Engineer: The target is Immunity protein 26 from Hyphomicrobiales, possibly one domain of it: MKRSYPDSSVFLVPLKDGGFARGVVARTAPTGKLLLGYFFGPRLASQTDVDLSGLEPNDAVLSLRFGDLGLFKGLWRVVGKLPSWDPTKWPMPNAVRRDPLGKTKPILIRYDDNDPSKILSEEVLENDNDLPADGLAGYAFVEAKLSKLLA

The starting nanobody, numbered sequentially, is: DVQLVESGGGLVQPGGSLRLSCAASGRTISSYSNGWFRQAPGKAREFVVAIARDDTTFDAVSLEGRFTISRDNAKNTVYLQINSLRPEDTAVYYCASSWDDLFNDDPEYDGSYYWGQGTLVTVSS

Predicted structure:
């Protein structure tokens, strides 16, 4: 089965307690299995007549790297593409690797602008910051996180 | 050296309840995502429930909310509460900790997890 969610694809994420959030595929790793996503409120009541216009990266409630399993299995339904697509407007977000044992300083991880699986650089930070934790998200986590953010 | 040790497994009757514990060495559970997986005889290991670093919880939809994860950071321990036990819940239950919030049933992508050795739950027929 072919993967049918190229960059600019808009898809729906089912939420706990009903409804949906819109997501956008902003980058795709060469394997097609690891993507950059931007996710949006408000919670939509219906899967029909979904508005694909007006989604701007700065309005996203969540942006992260995620595994494609939700899209691949059809749990997250693709509903179309953005009307216009300029990938330079949808940056790769920075993330921080934090040592859970506290033995090392935080590390800023920068990903390649075109490949969300490729680390461009790692920088040791003297102090921690508010950037999200580095990691790859599965679909169940994304669903739960969005449900909480859009409650 | 990070170690996870499960306990609380055993033989239970259908309809019963059981609480499993996962004691972690060191004070690391609040800095990790924590989860439970299970493996029934002859089946692949499957995701049950997880708690992310921000306390967001999520579970496998097919388990109908019968499985609840919690953690006690002071005791560095993660718990699994299993209610309304059914014979199909018979499995070895594994505690896991991860730097990532990727809790799914794809065993080829789970190299970032720390695993316990498991505890057996048997639900009598």
């Amino acid at each position: 089965m072919k993967r049918s969610y190229p960059d600019s694809s808009v898809f729906l994420v089912p939420l706990k307690d009903g409804g949906f959030a819109r997501g956008v595929v902003a980058r795709t790793a060469p394997t097609g299995k690891l993507l950059l996503g931007y996710f949006f409120g408000p919670r939509l009541a219906s899967q029909t007549d979904v508005d694909l216009s007006g989604l701007e990266p700065n309005d996203a409630v969540l942006s992260l790297r995620f595994g494609d399993l939700g899209l691949f299995k059809g749990l997250w339904r693709v509903v179309g593409k953005l009307p216009s697509w300029d990938p330079t407007k949808w940056p790769m977000p920075n993330a921080v690797r934090r040592d859970p044992l506290g033995k090392t300083k935080p590390i800023l991880i920068r990903y390649d602008d075109n490949d969300p699986s490729k680390i461009l650089s790692e920088e040791v930070l003297e102090n921690d910051n508010d950037l999200p934790a580095d990691g790859l998200a599965g679909y169940a986590f994304v669903e739960a996180k969005l449900s909480k953010l859009l409650a | 050296d990070v170690q996870l040790v499960e306990s609380g497994g055993g033989l239970v009757q259908p309809g019963g309840s059981l609480r499993l514990s996962c004691a972690a060495s060191g004070r690391t559970i609040s800095s990790y995502s924590n989860g439970w997986f299970r493996q029934a005889p002859g089946k692949a290991r499957e995701f049950v429930v997880a708690i992310a670093r921000d306390d967001t919880t999520f579970d496998a939809v097919s388990l109908e909310g019968r499985f609840t994860i919690s953690r006690d950071n002071a005791k560095n321990t993660v718990y699994l509460q299993i209610n309304s036990l059914r014979p199909e819940d018979t499995a070895v239950y594994y505690c896991a900790s991860s730097w990532d919030d990727l809790f799914n049933d794809d065993p080829e992508y789970d190299g970032s997890y720390y695993w316990g050795q498991g505890t057996l739950v048997t639900v009598s027929s």

Analyst: All structures and binding changes here come from computation, not measurement.

Engineer: What does glycine in place of Asp55 do, in the binder's CDR2?

Analyst: Asp55 has no steady target contact, and predicted affinity stays about level. Glycine has none either, and the parent sequence is kept.

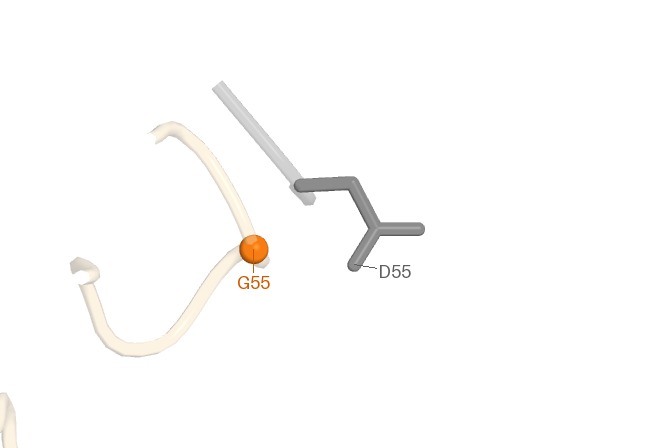
Glycine replaces Asp55 with no target residue near enough to draw; close-ups show old side chains gray, new ones orange and target residues blue. In every panel, a dashed line is a polar contact in that particular model; a bond that most other predictions lack is treated as absent in the text.

Engineer: And arginine in place of Ala52, also in CDR2?

Analyst: Ala52 rests against the target's Phe141. Predicted affinity falls. Arginine only grazes that ring, the binder shifts, and its Asp54 loses a salt bridge to target Lys145. The space probably suits something small.

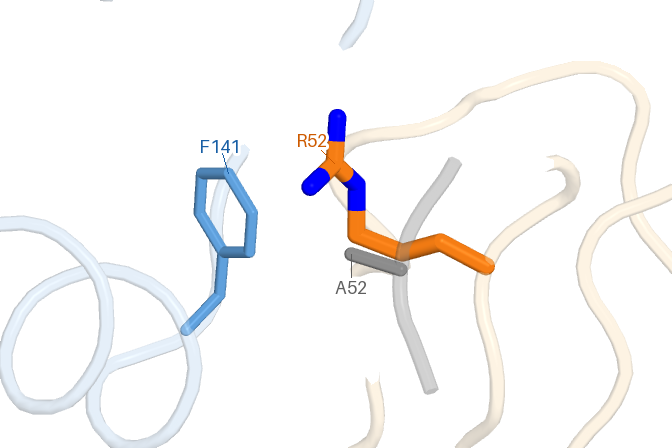
Arginine replaces Ala52 beside target Phe141.

Engineer: What about two CDR3 substitutions, asparagine in place of Leu102 and glutamate in place of Asp110?

Analyst: Leu102 packs against target Leu136 and shares a backbone hydrogen bond with it, while Asp110 has no stable contact. The pair is expected to help, and this mutant becomes the parent sequence. Asn102 just brushes target Leu136 and Gly138, and Glu110 engages nothing. The contacts don't explain the gain, and neither substitution can be credited alone.

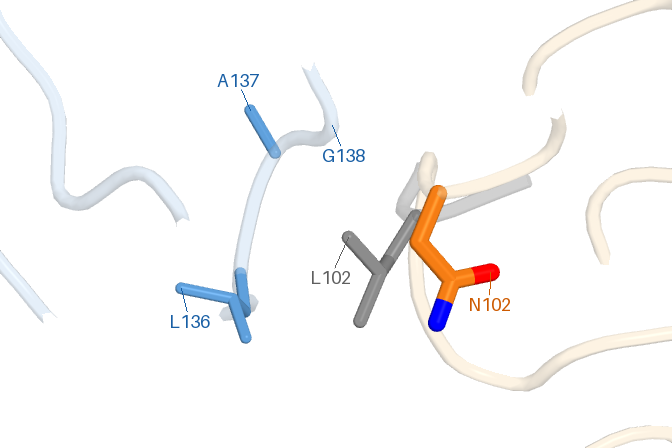
Asparagine replaces Leu102 near target Leu136, Ala137 and Gly138.

Engineer: How does leucine in place of Asp101 fare?

Analyst: This CDR3 aspartate makes backbone hydrogen bonds with target Leu136 and Gly138 and lies against Phe141. Predicted affinity falls sharply, and no reliable binding pose emerges. Leucine might seem a natural partner for an aromatic ring, but the short, charged side chain may help shape the loop.

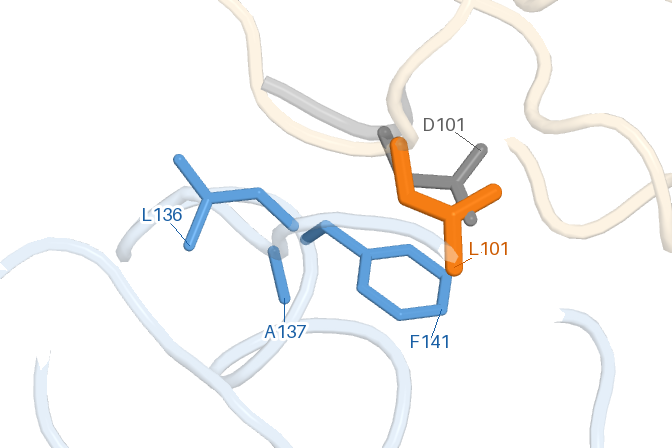
Leucine replaces Asp101, overlaid on the parent's pose near target Leu136, Ala137 and Phe141.

Engineer: Suppose we take asparagine in place of Ser30, in CDR1, with leucine in place of Asp54, in CDR2?

Analyst: Ser30 has no lasting contact, whereas Asp54 pairs with target Lys145. Together they are expected to hurt badly, leaving the pose uncertain. Losing the salt bridge is the likelier cause, though the two substitutions aren't separated.

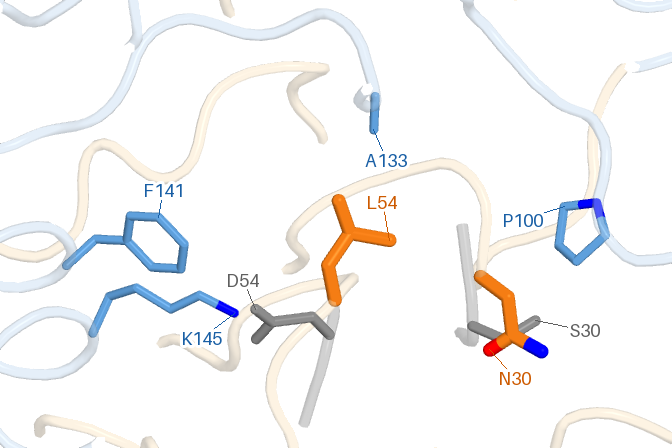
Leucine replaces Asp54 and asparagine replaces Ser30, with target Pro100, Phe141 and Lys145.

Engineer: What happens with proline in place of Arg53?

Analyst: Arg53, in CDR2, hydrogen-bonds to the backbone of target Asp134. Predicted affinity falls steeply, with no dependable placement of the binder. Proline cannot donate that bond and may also distort the loop.

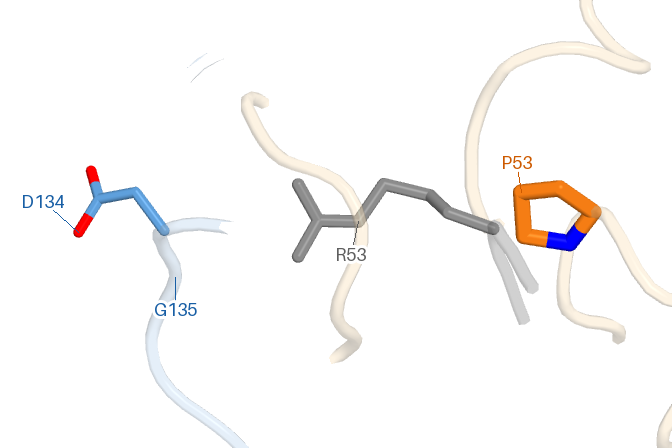
Proline replaces Arg53 near target Asp134 and Gly135.

Engineer: And glutamate in place of Asp59?

Analyst: This CDR2 aspartate forms a salt bridge with target Lys16. The substitution is expected to hurt. Glu59 loses the bridge and only skims target Ala140, while the binder's Asp100 loses its hydrogen bond to target Leu136. The charge is unchanged, so the extra length probably misplaces it.

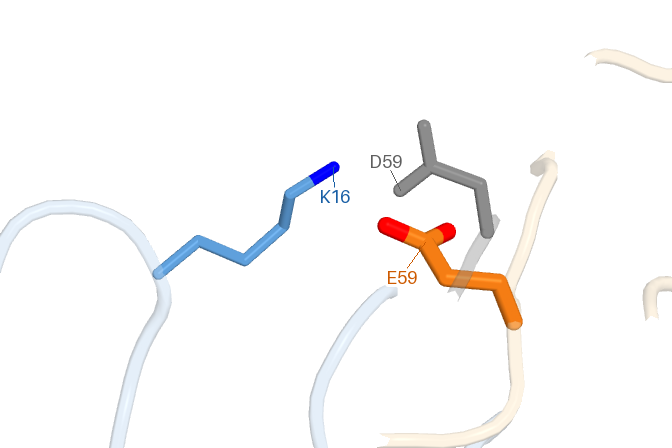
Glutamate replaces Asp59 near target Lys16.

Engineer: What about tyrosine in place of Thr56?

Analyst: Thr56, in CDR2, sits against Phe141 and Ala144 on a target helix. There is a large fall in predicted affinity, and no convincing pose. A bulky ring probably cannot fit against the helix here.

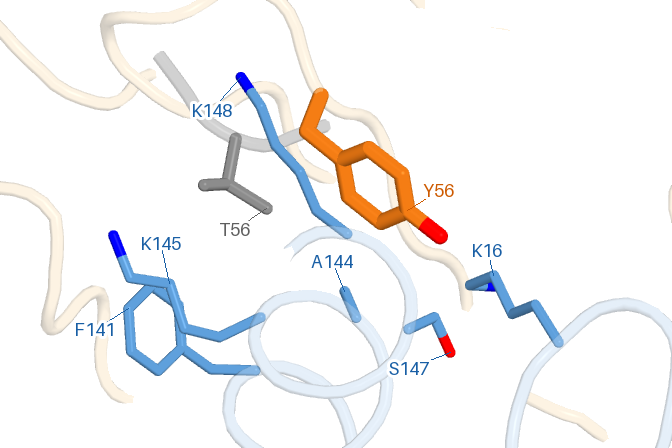
Tyrosine replaces Thr56 near target Phe141, Ala144, Lys145 and Lys148.

Engineer: And tyrosine in place of Thr56 together with methionine in place of Glu108?

Analyst: Thr56 has those same helix contacts, and Glu108, in CDR3, forms a salt bridge with target Lys33. This mutant is also expected to hurt severely, and its pose is unresolved. Methionine removes the charge, but tyrosine alone does similar damage, so Glu108's importance remains unclear.

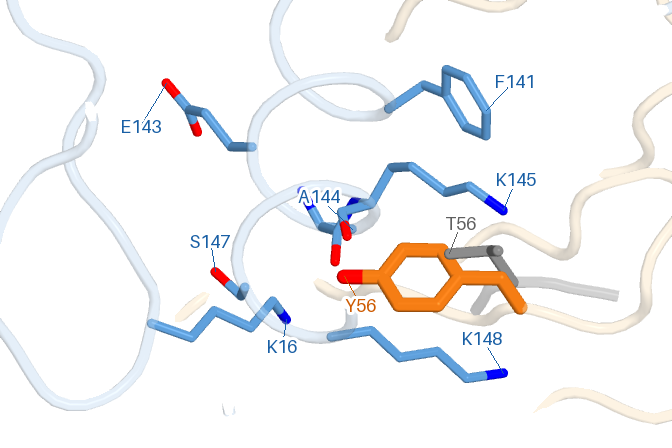
Tyrosine replaces Thr56, overlaid on the parent's pose near target Phe141, Ala144 and Lys145.

Engineer: How about glycine in place of Asn104, in CDR3?

Analyst: Asn104 leans on target Tyr139 and Ala140. Predicted affinity rises, and the glycine joins the parent sequence. It makes little contact itself, but the binder's Asp105 now packs against Tyr139 and hydrogen-bonds to its backbone. Removing the side chain may let the loop settle closer.

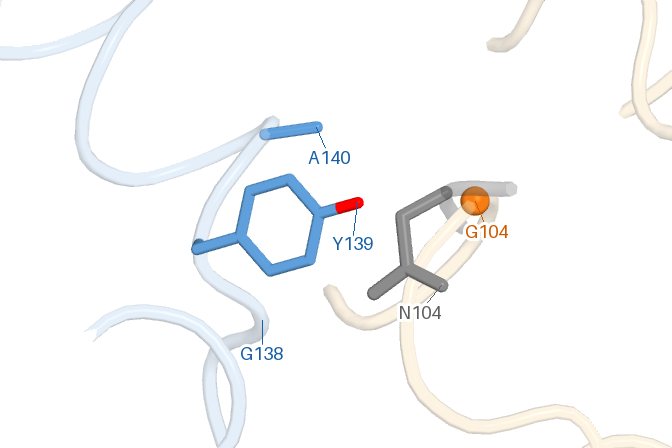
Glycine replaces Asn104 beside target Gly138, Tyr139 and Ala140.

Engineer: What does glutamine in place of Asp101 do?

Analyst: Asp101 still bonds to the backbone of target Leu136 and Gly138 and touches Phe141. Predicted affinity falls a long way. Glutamine keeps all those contacts, so they don't account for the loss. Taken with leucine, this suggests aspartate's charge or compact shape matters, and polarity alone is insufficient.

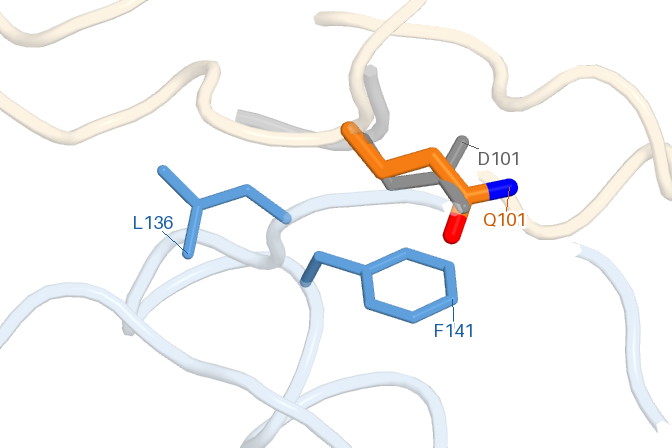
Glutamine replaces Asp101 near target Leu136 and Phe141.

Engineer: And tyrosine in place of Asn102?

Analyst: Asn102 lightly touches target Leu136, Ala137 and Gly138. Tyrosine is expected to hurt. It packs against all three, so more contact need not mean a better fit. The ring may crowd the neighboring backbone bonds.

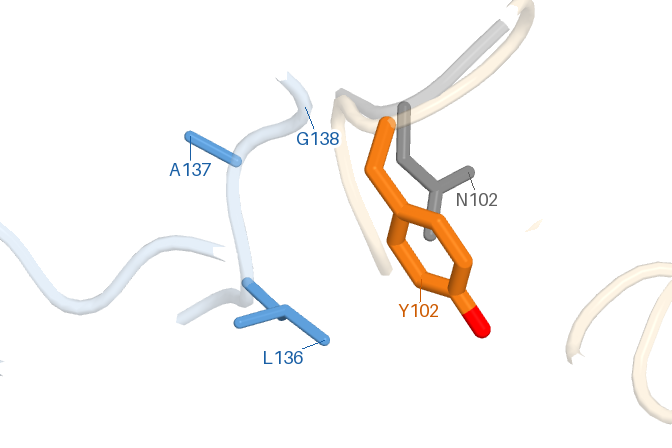
Tyrosine replaces Asn102 beside target Leu136, Ala137 and Gly138.

Engineer: What about arginine in place of the binder's Trp99, in CDR3?

Analyst: The tryptophan now only grazes target Asp134. This substitution is expected to help and is carried forward. Arginine has no steady contact, so the reason is unclear. Trading an underused hydrophobic ring for a soluble side chain is one possibility.

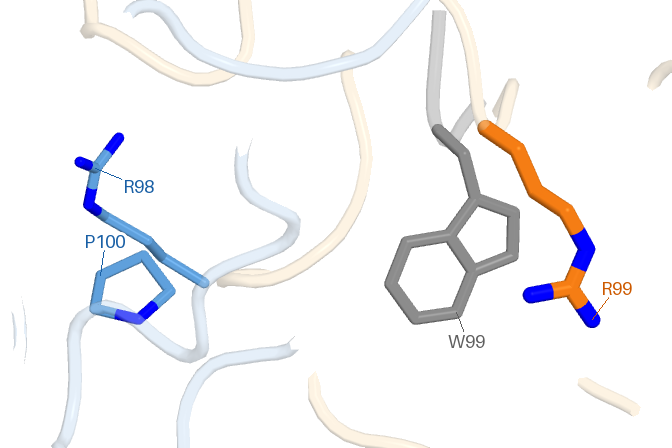
Arginine replaces Trp99 near target Arg98 and Pro100.

Engineer: And tyrosine in place of Ser31, in CDR1?

Analyst: Ser31 makes faint contact with the target's Arg98, Asp99 and Pro100. Predicted affinity rises, making this the parent sequence. Tyr31 packs against target Arg97 and Asp99. Arg97 also gains a salt bridge with the binder's Asp100 and a backbone hydrogen bond with its Arg99. The ring probably fills space that serine leaves empty, outweighing a new like-charge approach between binder Arg53 and target Arg97.

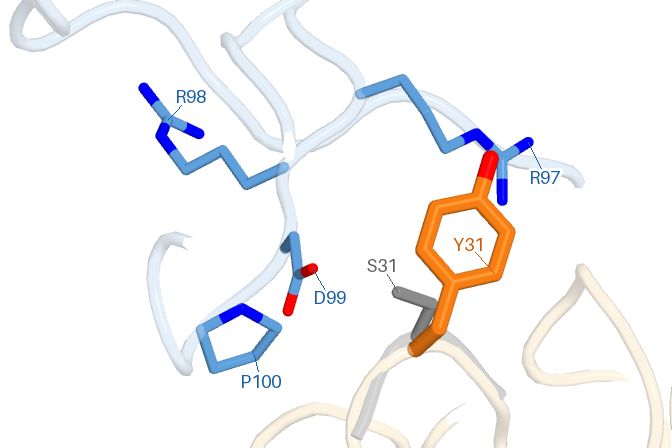
Tyrosine replaces Ser31 beside target Arg97, Arg98, Asp99 and Pro100.

Engineer: What about valine in place of Thr56 with leucine in place of Asp101?

Analyst: Thr56 contacts target Phe141 and Ala144, and Asp101 contacts Phe141 and the backbone of Leu136 and Gly138. Predicted affinity falls heavily. Val56 loses Ala144, and although the leucine keeps aspartate's contacts, the binder shifts and its Tyr31 leaves target Arg97. Leucine is the likelier cause, given its effect alone in an earlier parent sequence. Valine's share is unknown.

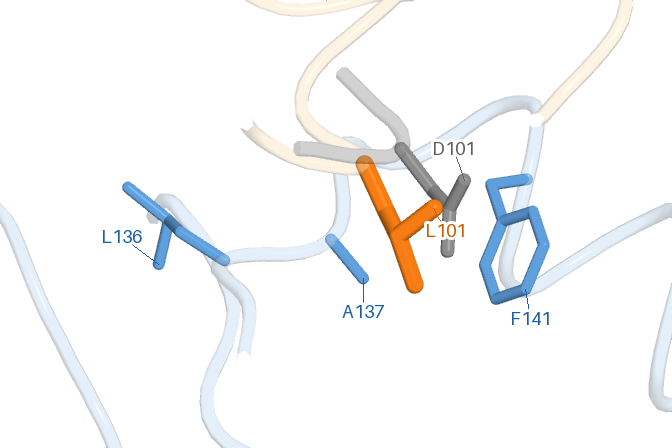
Leucine replaces Asp101 near target Leu136, Ala137 and Phe141.

Engineer: And phenylalanine in place of Asn102?

Analyst: Asn102 is still in slight contact with target Leu136, Ala137 and Gly138. The ring is expected to hurt. It packs against those three and Gly67, but the binder's Tyr31 loses target Arg97 and its Phe58 loses Ala144. Since tyrosine also hurts, aromatic bulk here probably disturbs the wider fit.

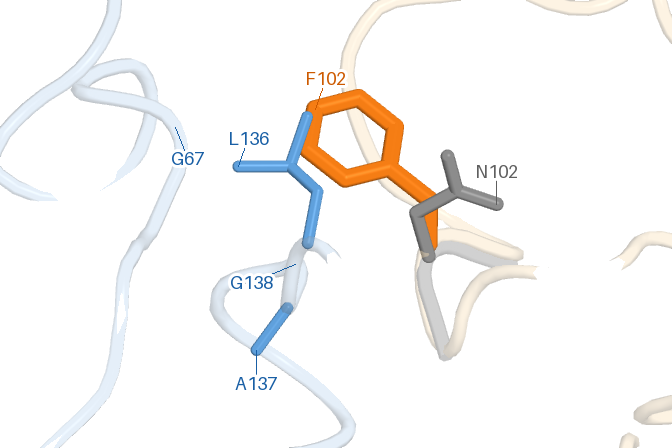
Phenylalanine replaces Asn102 near target Gly67, Leu136, Ala137 and Gly138.

Engineer: Which design is best overall?

Analyst: The one carrying Tyr31, Arg99, Asn102, Gly104 and Glu110. Its predicted affinity rises far above the starting nanobody's, and its interface is modelled with confidence. Its sequence is: DVQLVESGGGLVQPGGSLRLSCAASGRTISYYSNGWFRQAPGKAREFVVAIARDDTTFDAVSLEGRFTISRDNAKNTVYLQINSLRPEDTAVYYCASSRDDNFGDDPEYEGSYYWGQGTLVTVSS

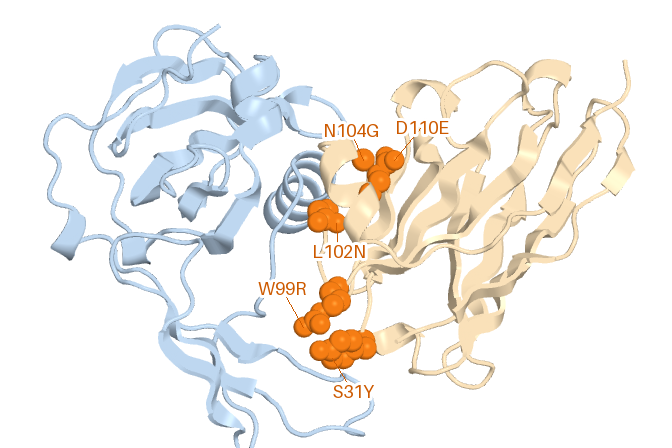
The final complex shows the target in pale blue, the binder in pale orange and changed side chains as orange spheres.

Engineer: So what does this target want from a binder?

Analyst: The predictions favor a close fit along the target's backbone from Leu136 to Tyr139, hydrogen-bonded by the binder's Asp100, Asp101, Gly104 and Asp105. Position 101 prefers aspartate, and 104 does better with glycine.

Around target Phe141 and Ala144, they favor small residues at binder positions 52 and 56, alongside Phe58. The binder's Arg53 bonds to target Asp134, and its acidic Asp54, Asp100 and Glu108 meet target Lys145, Arg97 and Lys33, respectively. Tyrosine suits binder position 31, against target Arg97, and arginine is preferred to tryptophan at 99.

They disfavor arginine at binder position 52, proline at 53, tyrosine at 56, glutamate at 59, leucine or glutamine at 101, aromatic rings at 102 and, probably, losing the charge at 54.